# Edits to a minibinder against Funneliformis 17384_t:CDS:1

Target, 17384_t:CDS:1 from Funneliformis: MSIFDLKDDNLIKEFMQGEGRTLRKPYVELSHRIPKFSSKQICHRWNINLTLAVITNGPFTQEEKDFIYQWVNKNTKASDKIKWSHCQTAMEKKFNKFRAINRIQGMLAHSS

Starting minibinder: SVLDQARDRLQYLRYKVDEGMPIDPNYLSAVAEYFRRSPRVRRNPDLRRAVEDARRSAAAVAASPSPSSEQKDALSRRLDRLERALEAEENN

Computed backbone of the complex, before any changes:
Amino acid sequence: MSIFDLKDDNLIKEFMQGEGRTLRKPYVELSHRIPKFSSKQICHRWNINLTLAVITNGPFTQEEKDFIYQWVNKNTKASDKIKWSHCQTAMEKKFNKFRAINRIQGMLAHSS
Amino acid sequence: SVLDQARDRLQYLRYKVDEGMPIDPNYLSAVAEYFRRSPRVRRNPDLRRAVEDARRSAAAVAASPSPSSEQKDALSRRLDRLERALEAEENN
Repeated sequence: MSIFDLKDDNLIKEFMQGEGRTLRKPYVELSHRIPKFSSKQICHRWNINLTLAVITNGPFTQEEKDFIYQWVNKNTKASDKIKWSHCQTAMEKKFNKFRAINRIQGMLAHSS
Repeated sequence: SVLDQARDRLQYLRYKVDEGMPIDPNYLSAVAEYFRRSPRVRRNPDLRRAVEDARRSAAAVAASPSPSSEQKDALSRRLDRLERALEAEENN
């Protein structure tokens, strides 16, 4: 089983941020240039592991969970509604990731 | 940048359609929310429209376990229009 090493990752980043930016099928083209990986593996590596994509749909990290709890406790009185858009903005600034409001709300609800 | 993220998401969706892979509806909701709130998208009516049109077509494909050729073609056309709107915005 082939594992992505630092050289592989750097090649993918340089291609996707350069000549691959406007290609219709960049993952396929990359699979021809790094034939030990399929286009599906490259697609997953780039979009899930390598991009600091501001749009995140994966599990919350413990650091993110702790931040949400601390933010809510610090910024919300017991009688007030949680200002979820403000929490979302604070998270985006802290983690350089975008988490949809319903995901943040769902995380807190399941943790109680 | 927002435009770089849009190109990455466009290429990703195109790949999913081309390979017959399912599109996660929760992913689409997050992507749509991100771009809809972006000042650069909000200030450009053509880009805002292109983003919304692509979102609706992608949602139709994501909702179907076996999307029709017409649904996939509509999404492909909307992604092409989105790409052109992105190019126009980059050149401003």

All structures and binding outcomes here were computed, and none was measured experimentally.

## The first helix and its neighbours

Mutant 1 was Y12S/R14Q/D24E. Binder Y12 had packed against target C43 and N47, R14 lay near the like-charged target R24, and D24 hydrogen-bonded to target N57. It underperformed the starting design by a wide margin in silico, with no reliable binding pose. Losing the Y12 ring may have outweighed any relief of charge repulsion.

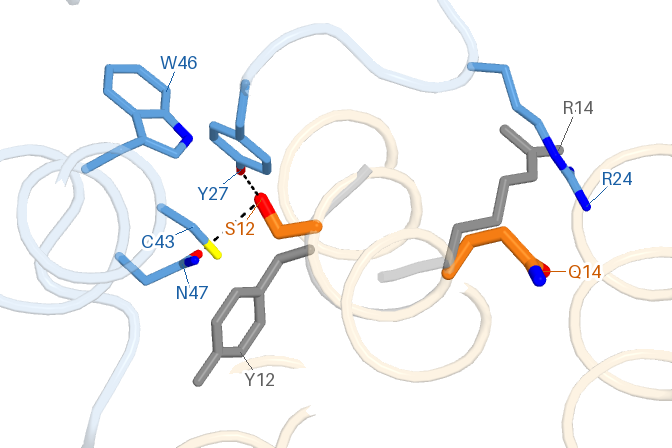
Y12S and R14Q near target R24, C43 and N47, with old side chains gray, new ones orange and target residues blue. In every panel, a dashed line is a polar contact in that particular model; the text follows the consensus of the predictions, so the two can differ.

Mutant 2, N26H/E33Y, altered the second helix, where N26 grazed target N57 and E33 hydrogen-bonded to target Q88 while resting on F98 and A100. It greatly underperformed in silico and could not be placed with confidence. Tyrosine may have been too bulky for the E33 site.

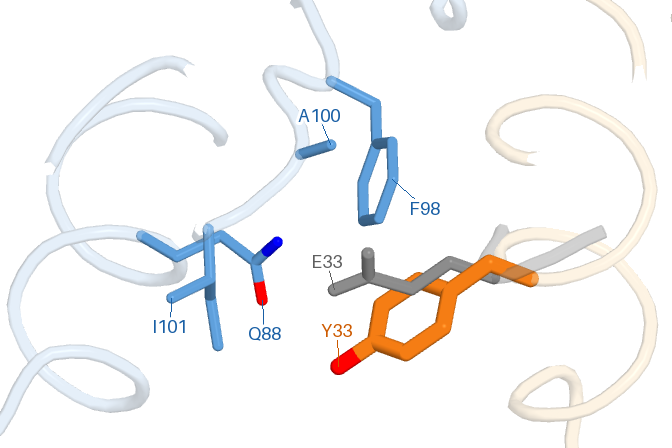
E33Y, laid onto the earlier pose, with target Q88, F98 and A100.

Mutant 3 combined Q11N/Y12L/S57A. Binder Q11 had hydrogen-bonded to the backbone of target G20, R21 and L23 and packed on P26. Y12 lay against target C43 and N47, and S57 had no lasting contact. The mutant fell far below the start in silico, its pose uncertain. Asparagine, one carbon shorter than glutamine, may have failed to reach the target backbone.

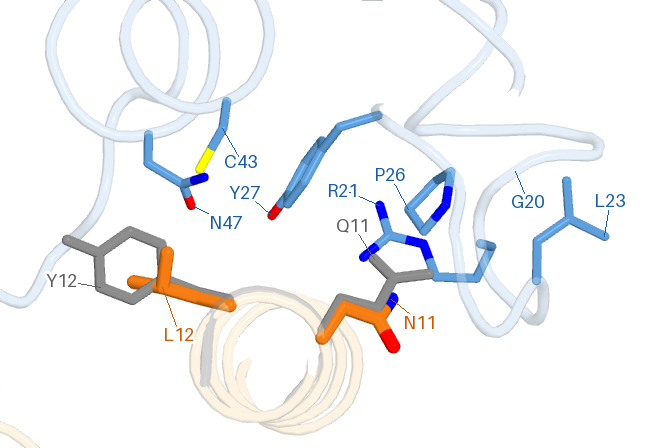
Q11N and Y12L, laid onto the earlier pose, with target G20, R21, L23, C43 and N47.

In mutant 4, Y15E/F35Y, the original Y15 had packed among target Y27, S39, K40 and C43, hydrogen-bonding to S39 and the K40 backbone. Binder F35 touched target I55. Severe underperformance followed in silico, and no dependable pose emerged. Both edits made packing side chains more polar, a plausible cost on burial.

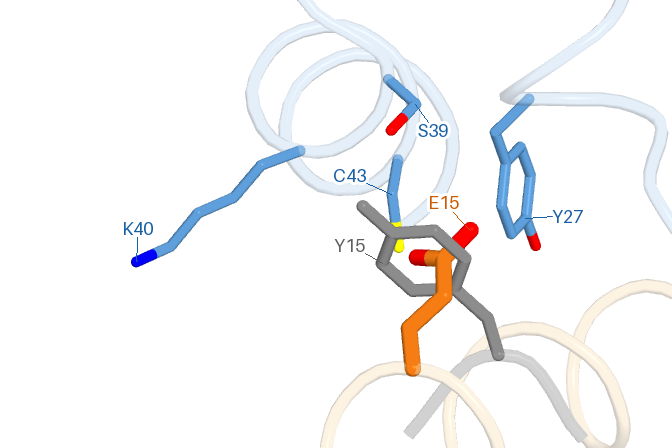
Y15E, laid onto the earlier pose, among target Y27, S39, K40 and C43.

Mutant 5, D4R/Q11N, changed an aspartate that brushed target R21 and the glutamine that held the target's G20–L23 backbone. It too underperformed heavily in silico, without a trustworthy pose. The shorter amide was again a suspect, as was repulsion between the new arginine and target R21.

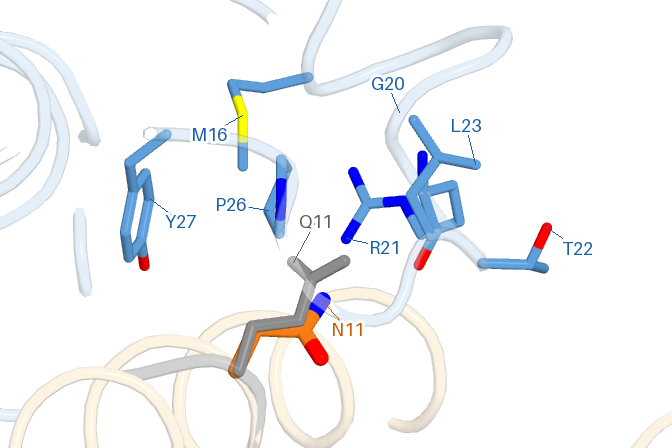
Q11N, laid onto the earlier pose, beside target G20, R21, L23 and P26.

Mutant 6 was Y12H/D24E, affecting the ring against target C43 and N47 and the hydrogen bond to target N57. In silico it trailed the start badly, and its placement was unresolved. Serine, leucine and histidine at position 12 had each accompanied a large loss, suggesting a need for a large ring, although none was tested alone.

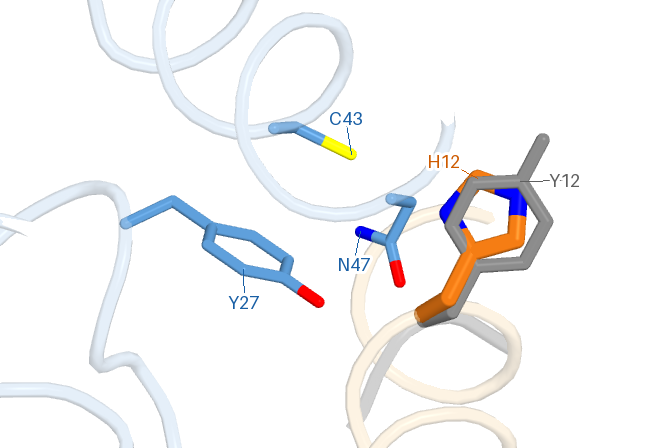
Y12H, laid onto the earlier pose, with target Y27, C43 and N47.

## Contacts along both helices

Mutant 7 carried Y34L/R37K. Binder Y34 had covered target V54, I55 and F98, and R37 hydrogen-bonded to target Q88. The pair strongly underperformed in silico, leaving no credible pose. Leucine offers less surface than tyrosine and lysine fewer hydrogen-bond donors than arginine, so either could have weakened this patch.

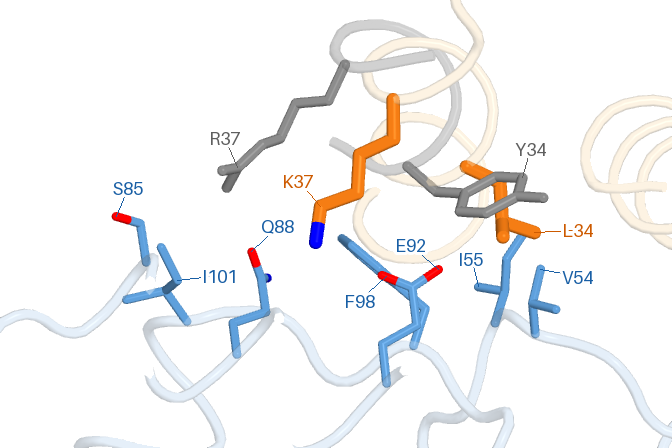
Y34L and R37K, laid onto the earlier pose, with target V54, I55, Q88 and F98.

For mutant 8, D8E/E33Y, the original D8 had rested against target W46, and E33 against target Q88, F98 and A100. The result was far poorer in silico, with the binder's position undetermined. Because E33Y had also featured in an earlier loss, the cost of lengthening D8 remained unclear.

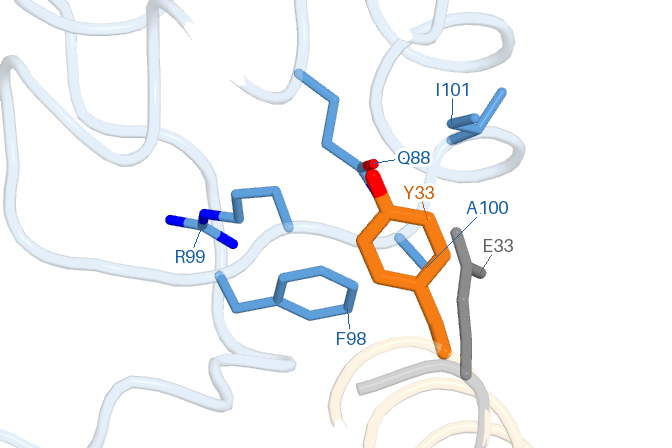
E33Y, laid onto the earlier pose, with target Q88, F98, A100 and I101.

Mutant 9, Y15F/V31A, removed the hydroxyl from the ring that packed and hydrogen-bonded around target S39 and K40, and trimmed a valine touching target I55. It outperformed the start in silico and became the best design so far. F15 lost the hydrogen bonds but kept its packing on target Y27, S39, K40 and C43, while A31 still touched I55. Binder E19 and M21 gained contact with target K40, and binder S76 lost its hydrogen bond to target R24. Together with Y15E, this suggested that the ring mattered more than polar bonding, though V31A may have contributed to the gain.

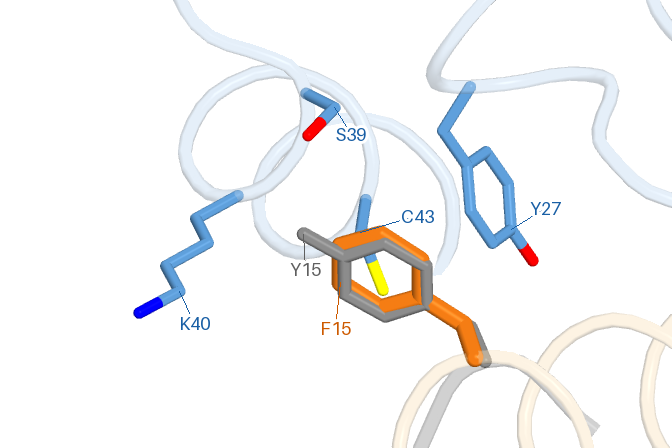
Y15F among target Y27, S39, K40 and C43.

## Around target R21 and R24

Mutant 10 added D4F/D18Q to the Y15F/V31A design. There, binder D4 packed on target R21 and formed a salt bridge and a backbone hydrogen bond with it, while D18 skimmed target K25. The mutant underperformed sharply in silico and had no convincing pose. Removing two acids facing a basic loop probably cost electrostatic attraction.

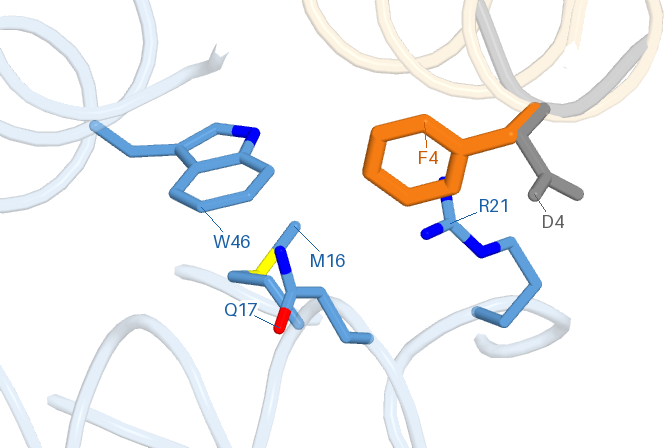
D4F, laid onto the earlier pose, near target M16, R21 and W46.

Mutant 11 was R14F/D24P/E33K. Binder R14 sat close to target R24, D24 hydrogen-bonded to target N57, and E33 bonded to target Q88 and the I101 backbone while packing on F98 and A100. It ranked far beneath the best design so far in silico, with no secure pose. A constrained loop, a reversed charge and a bulky new ring were all possible causes.

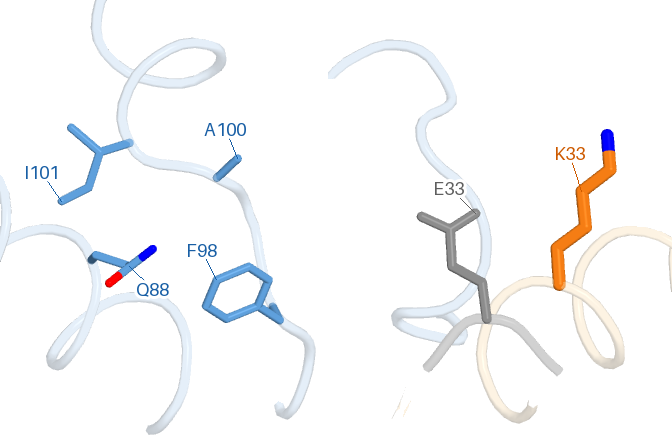
E33K with target Q88, F98, A100 and I101.

Mutant 12, R9F/R14N, replaced two arginines. R9 had hydrogen-bonded to target N47 and packed on I55, and R14 faced the positive charge of target R24. This mutant outperformed the best design so far in silico and took its place. F9 made no steady contact, N14 only grazed target R24, and the pose shifted. Binder Q5 now packed on target I55, D8 hydrogen-bonded to target W46, and D24 packed on target I48. Binder E19 lost target K40, and E33 lost target Q88 and F98. Reduced repulsion may have helped, but glutamine and phenylalanine at position 14 had appeared in losing mutants, so removing that charge was no guarantee.

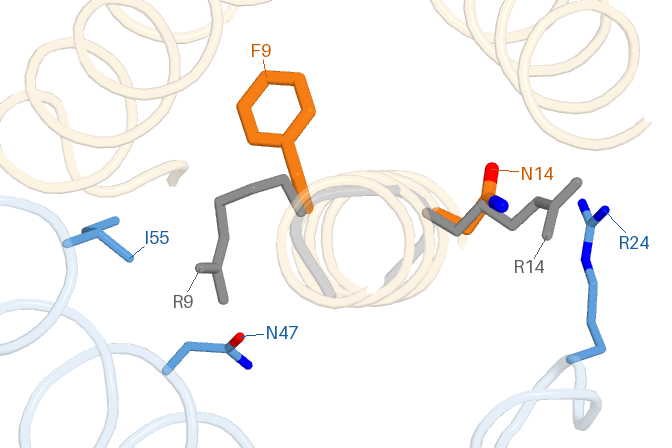
R9F and R14N with target R24, N47 and I55.

Mutant 13 introduced D4N/D18E/A30V into that design. Binder D4 had been salt-bridged to target R21, D18 barely reached target R24 and K25, and A30 lightly touched target L52, I55 and T56. Outperforming its parent in silico, it became the best design so far. N4 packed on and hydrogen-bonded to target R21, the longer E18 formed a salt bridge with target R24, and V30 packed against all three of its target neighbours. Added reach at position 18 or 30 could explain the gain.

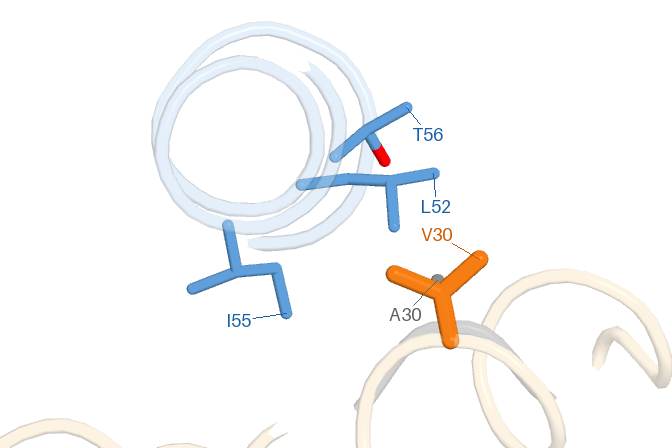
A30V against target L52, I55 and T56.

Mutant 14, R7Y/E18V, changed an arginine lying on target R21 and the glutamate paired with target R24. It underperformed substantially in silico. Y7 still packed on target R21, and binder E90 gained a salt bridge to that residue, but V18 made no stable contact. The missing E18 salt bridge was the likelier cause, though it was not isolated.

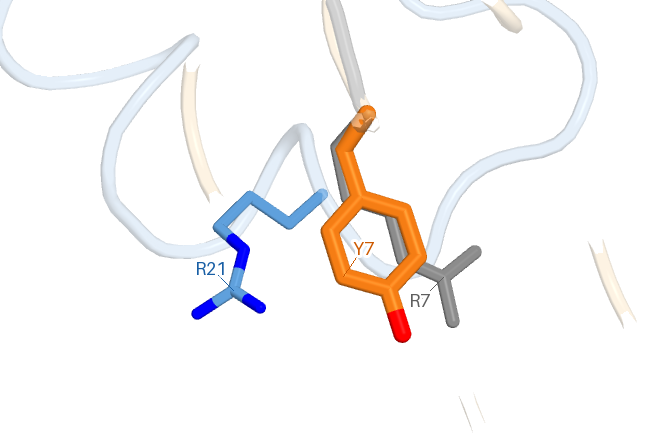
R7Y beside target R21, with the old binder laid onto the new pose.

## Target W46 to T56

Mutant 15, N4D/V30A/A31V, restored three starting residues. N4 had hydrogen-bonded to target R21, V30 packed on target L52, I55 and T56, and A31 just touched I55. It roughly matched the best design so far in silico and was not carried forward. Binder D4 and D8 both formed salt bridges with target R21, A30 packed only on I55, and V31 barely met it. Either these positions were tolerant or better charge pairing offset lost packing. The tie also hinted that E18, which was retained, had mattered in mutant 13.

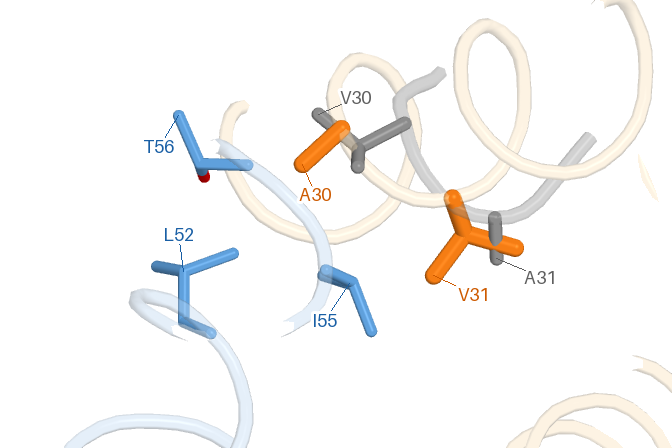
V30A and A31V with target L52, I55 and T56.

Mutant 16 was D8N/Q11E. Binder D8 had packed on and hydrogen-bonded to target W46, while Q11 bonded to the backbone of target G20, R21 and L23 and rested on P26. In silico the mutant underperformed drastically, yielding no reliable pose. Both edits preserved size, pointing to chemistry as the cause: glutamate cannot donate hydrogen bonds to backbone carbonyls, and asparagine lacks the charge of D8.

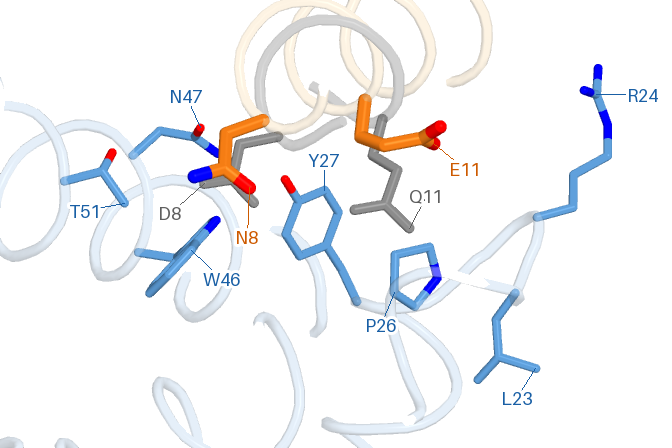
D8N and Q11E with target L23, P26, W46 and N47.

Mutant 17, D8E/Y27T, lengthened the aspartate bonded to target W46 and removed binder Y27's ring from target N47 and I48. It lagged far behind in silico, and its pose could not be established. Glutamate may have disturbed the geometry at W46, or threonine may have been too small to maintain the packing.

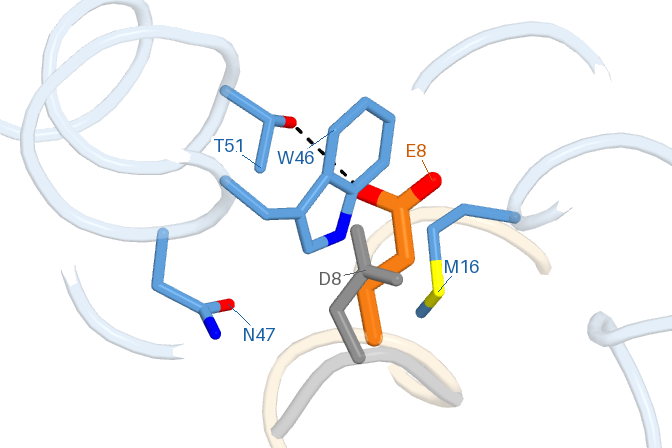
D8E with target M16, W46, N47 and T51.

Mutant 18, Y27L/A31L, put leucines in place of the binder ring on target N47 and I48 and the alanine just touching target I55. It underperformed by a large margin in silico. L27 packed on target I48 and L52 but no longer N47, L31 packed on target I55, and binder Y34 gained target F98. However, binder D8 lost its hydrogen bond to target W46. The new hydrophobic contacts apparently did not make up for that bond and the lost ring.

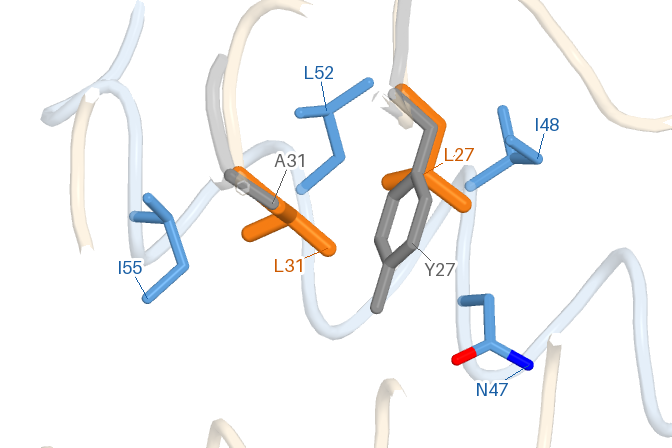
Y27L and A31L with target N47, I48, L52 and I55, the old binder laid onto the new pose.

## What the predictions favored

The best design overall was mutant 13, carrying D4N/R9F/R14N/Y15F/D18E/A30V/V31A. It far outperformed the start in silico, with a confidently predicted interface.

Final sequence: SVLNQARDFLQYLNFKVEEGMPIDPNYLSVAAEYFRRSPRVRRNPDLRRAVEDARRSAAAVAASPSPSSEQKDALSRRLDRLERALEAEENN

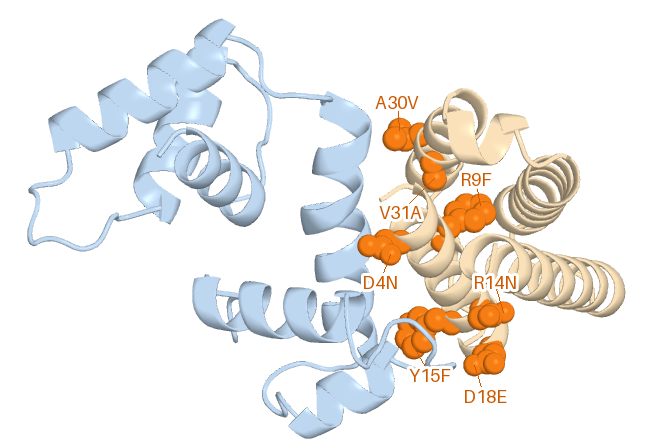
The final complex, with the target pale blue, the binder pale orange and side chains that differ from the start as orange spheres.

Because edits always came in groups, the preferences at single positions remained inferences. On the binder's first helix, the predictions favored Q11, with the length and hydrogen-bond donors to engage the target's G20–L23 backbone, and a short acid, D8, at target W46. They also favored large rings: Y12 against target C43 and N47, and F15 among target Y27, S39, K40 and C43, where a hydroxyl was dispensable.

Toward the target's basic loop, the modelled preference was for E18 paired with target R24, a small neutral residue at binder position 14, and asparagine or aspartate at position 4 beside target R21. On the second helix, it was for binder Y27 on target N47 and I48, Y34 on target I55, and valine or alanine at positions 30 and 31.

The predictions argued against changing the length or charge of binder D8 or Q11, replacing the interface rings with smaller or charged side chains, and putting a positive charge at position 4 or a hydrophobic residue at position 4 or 18.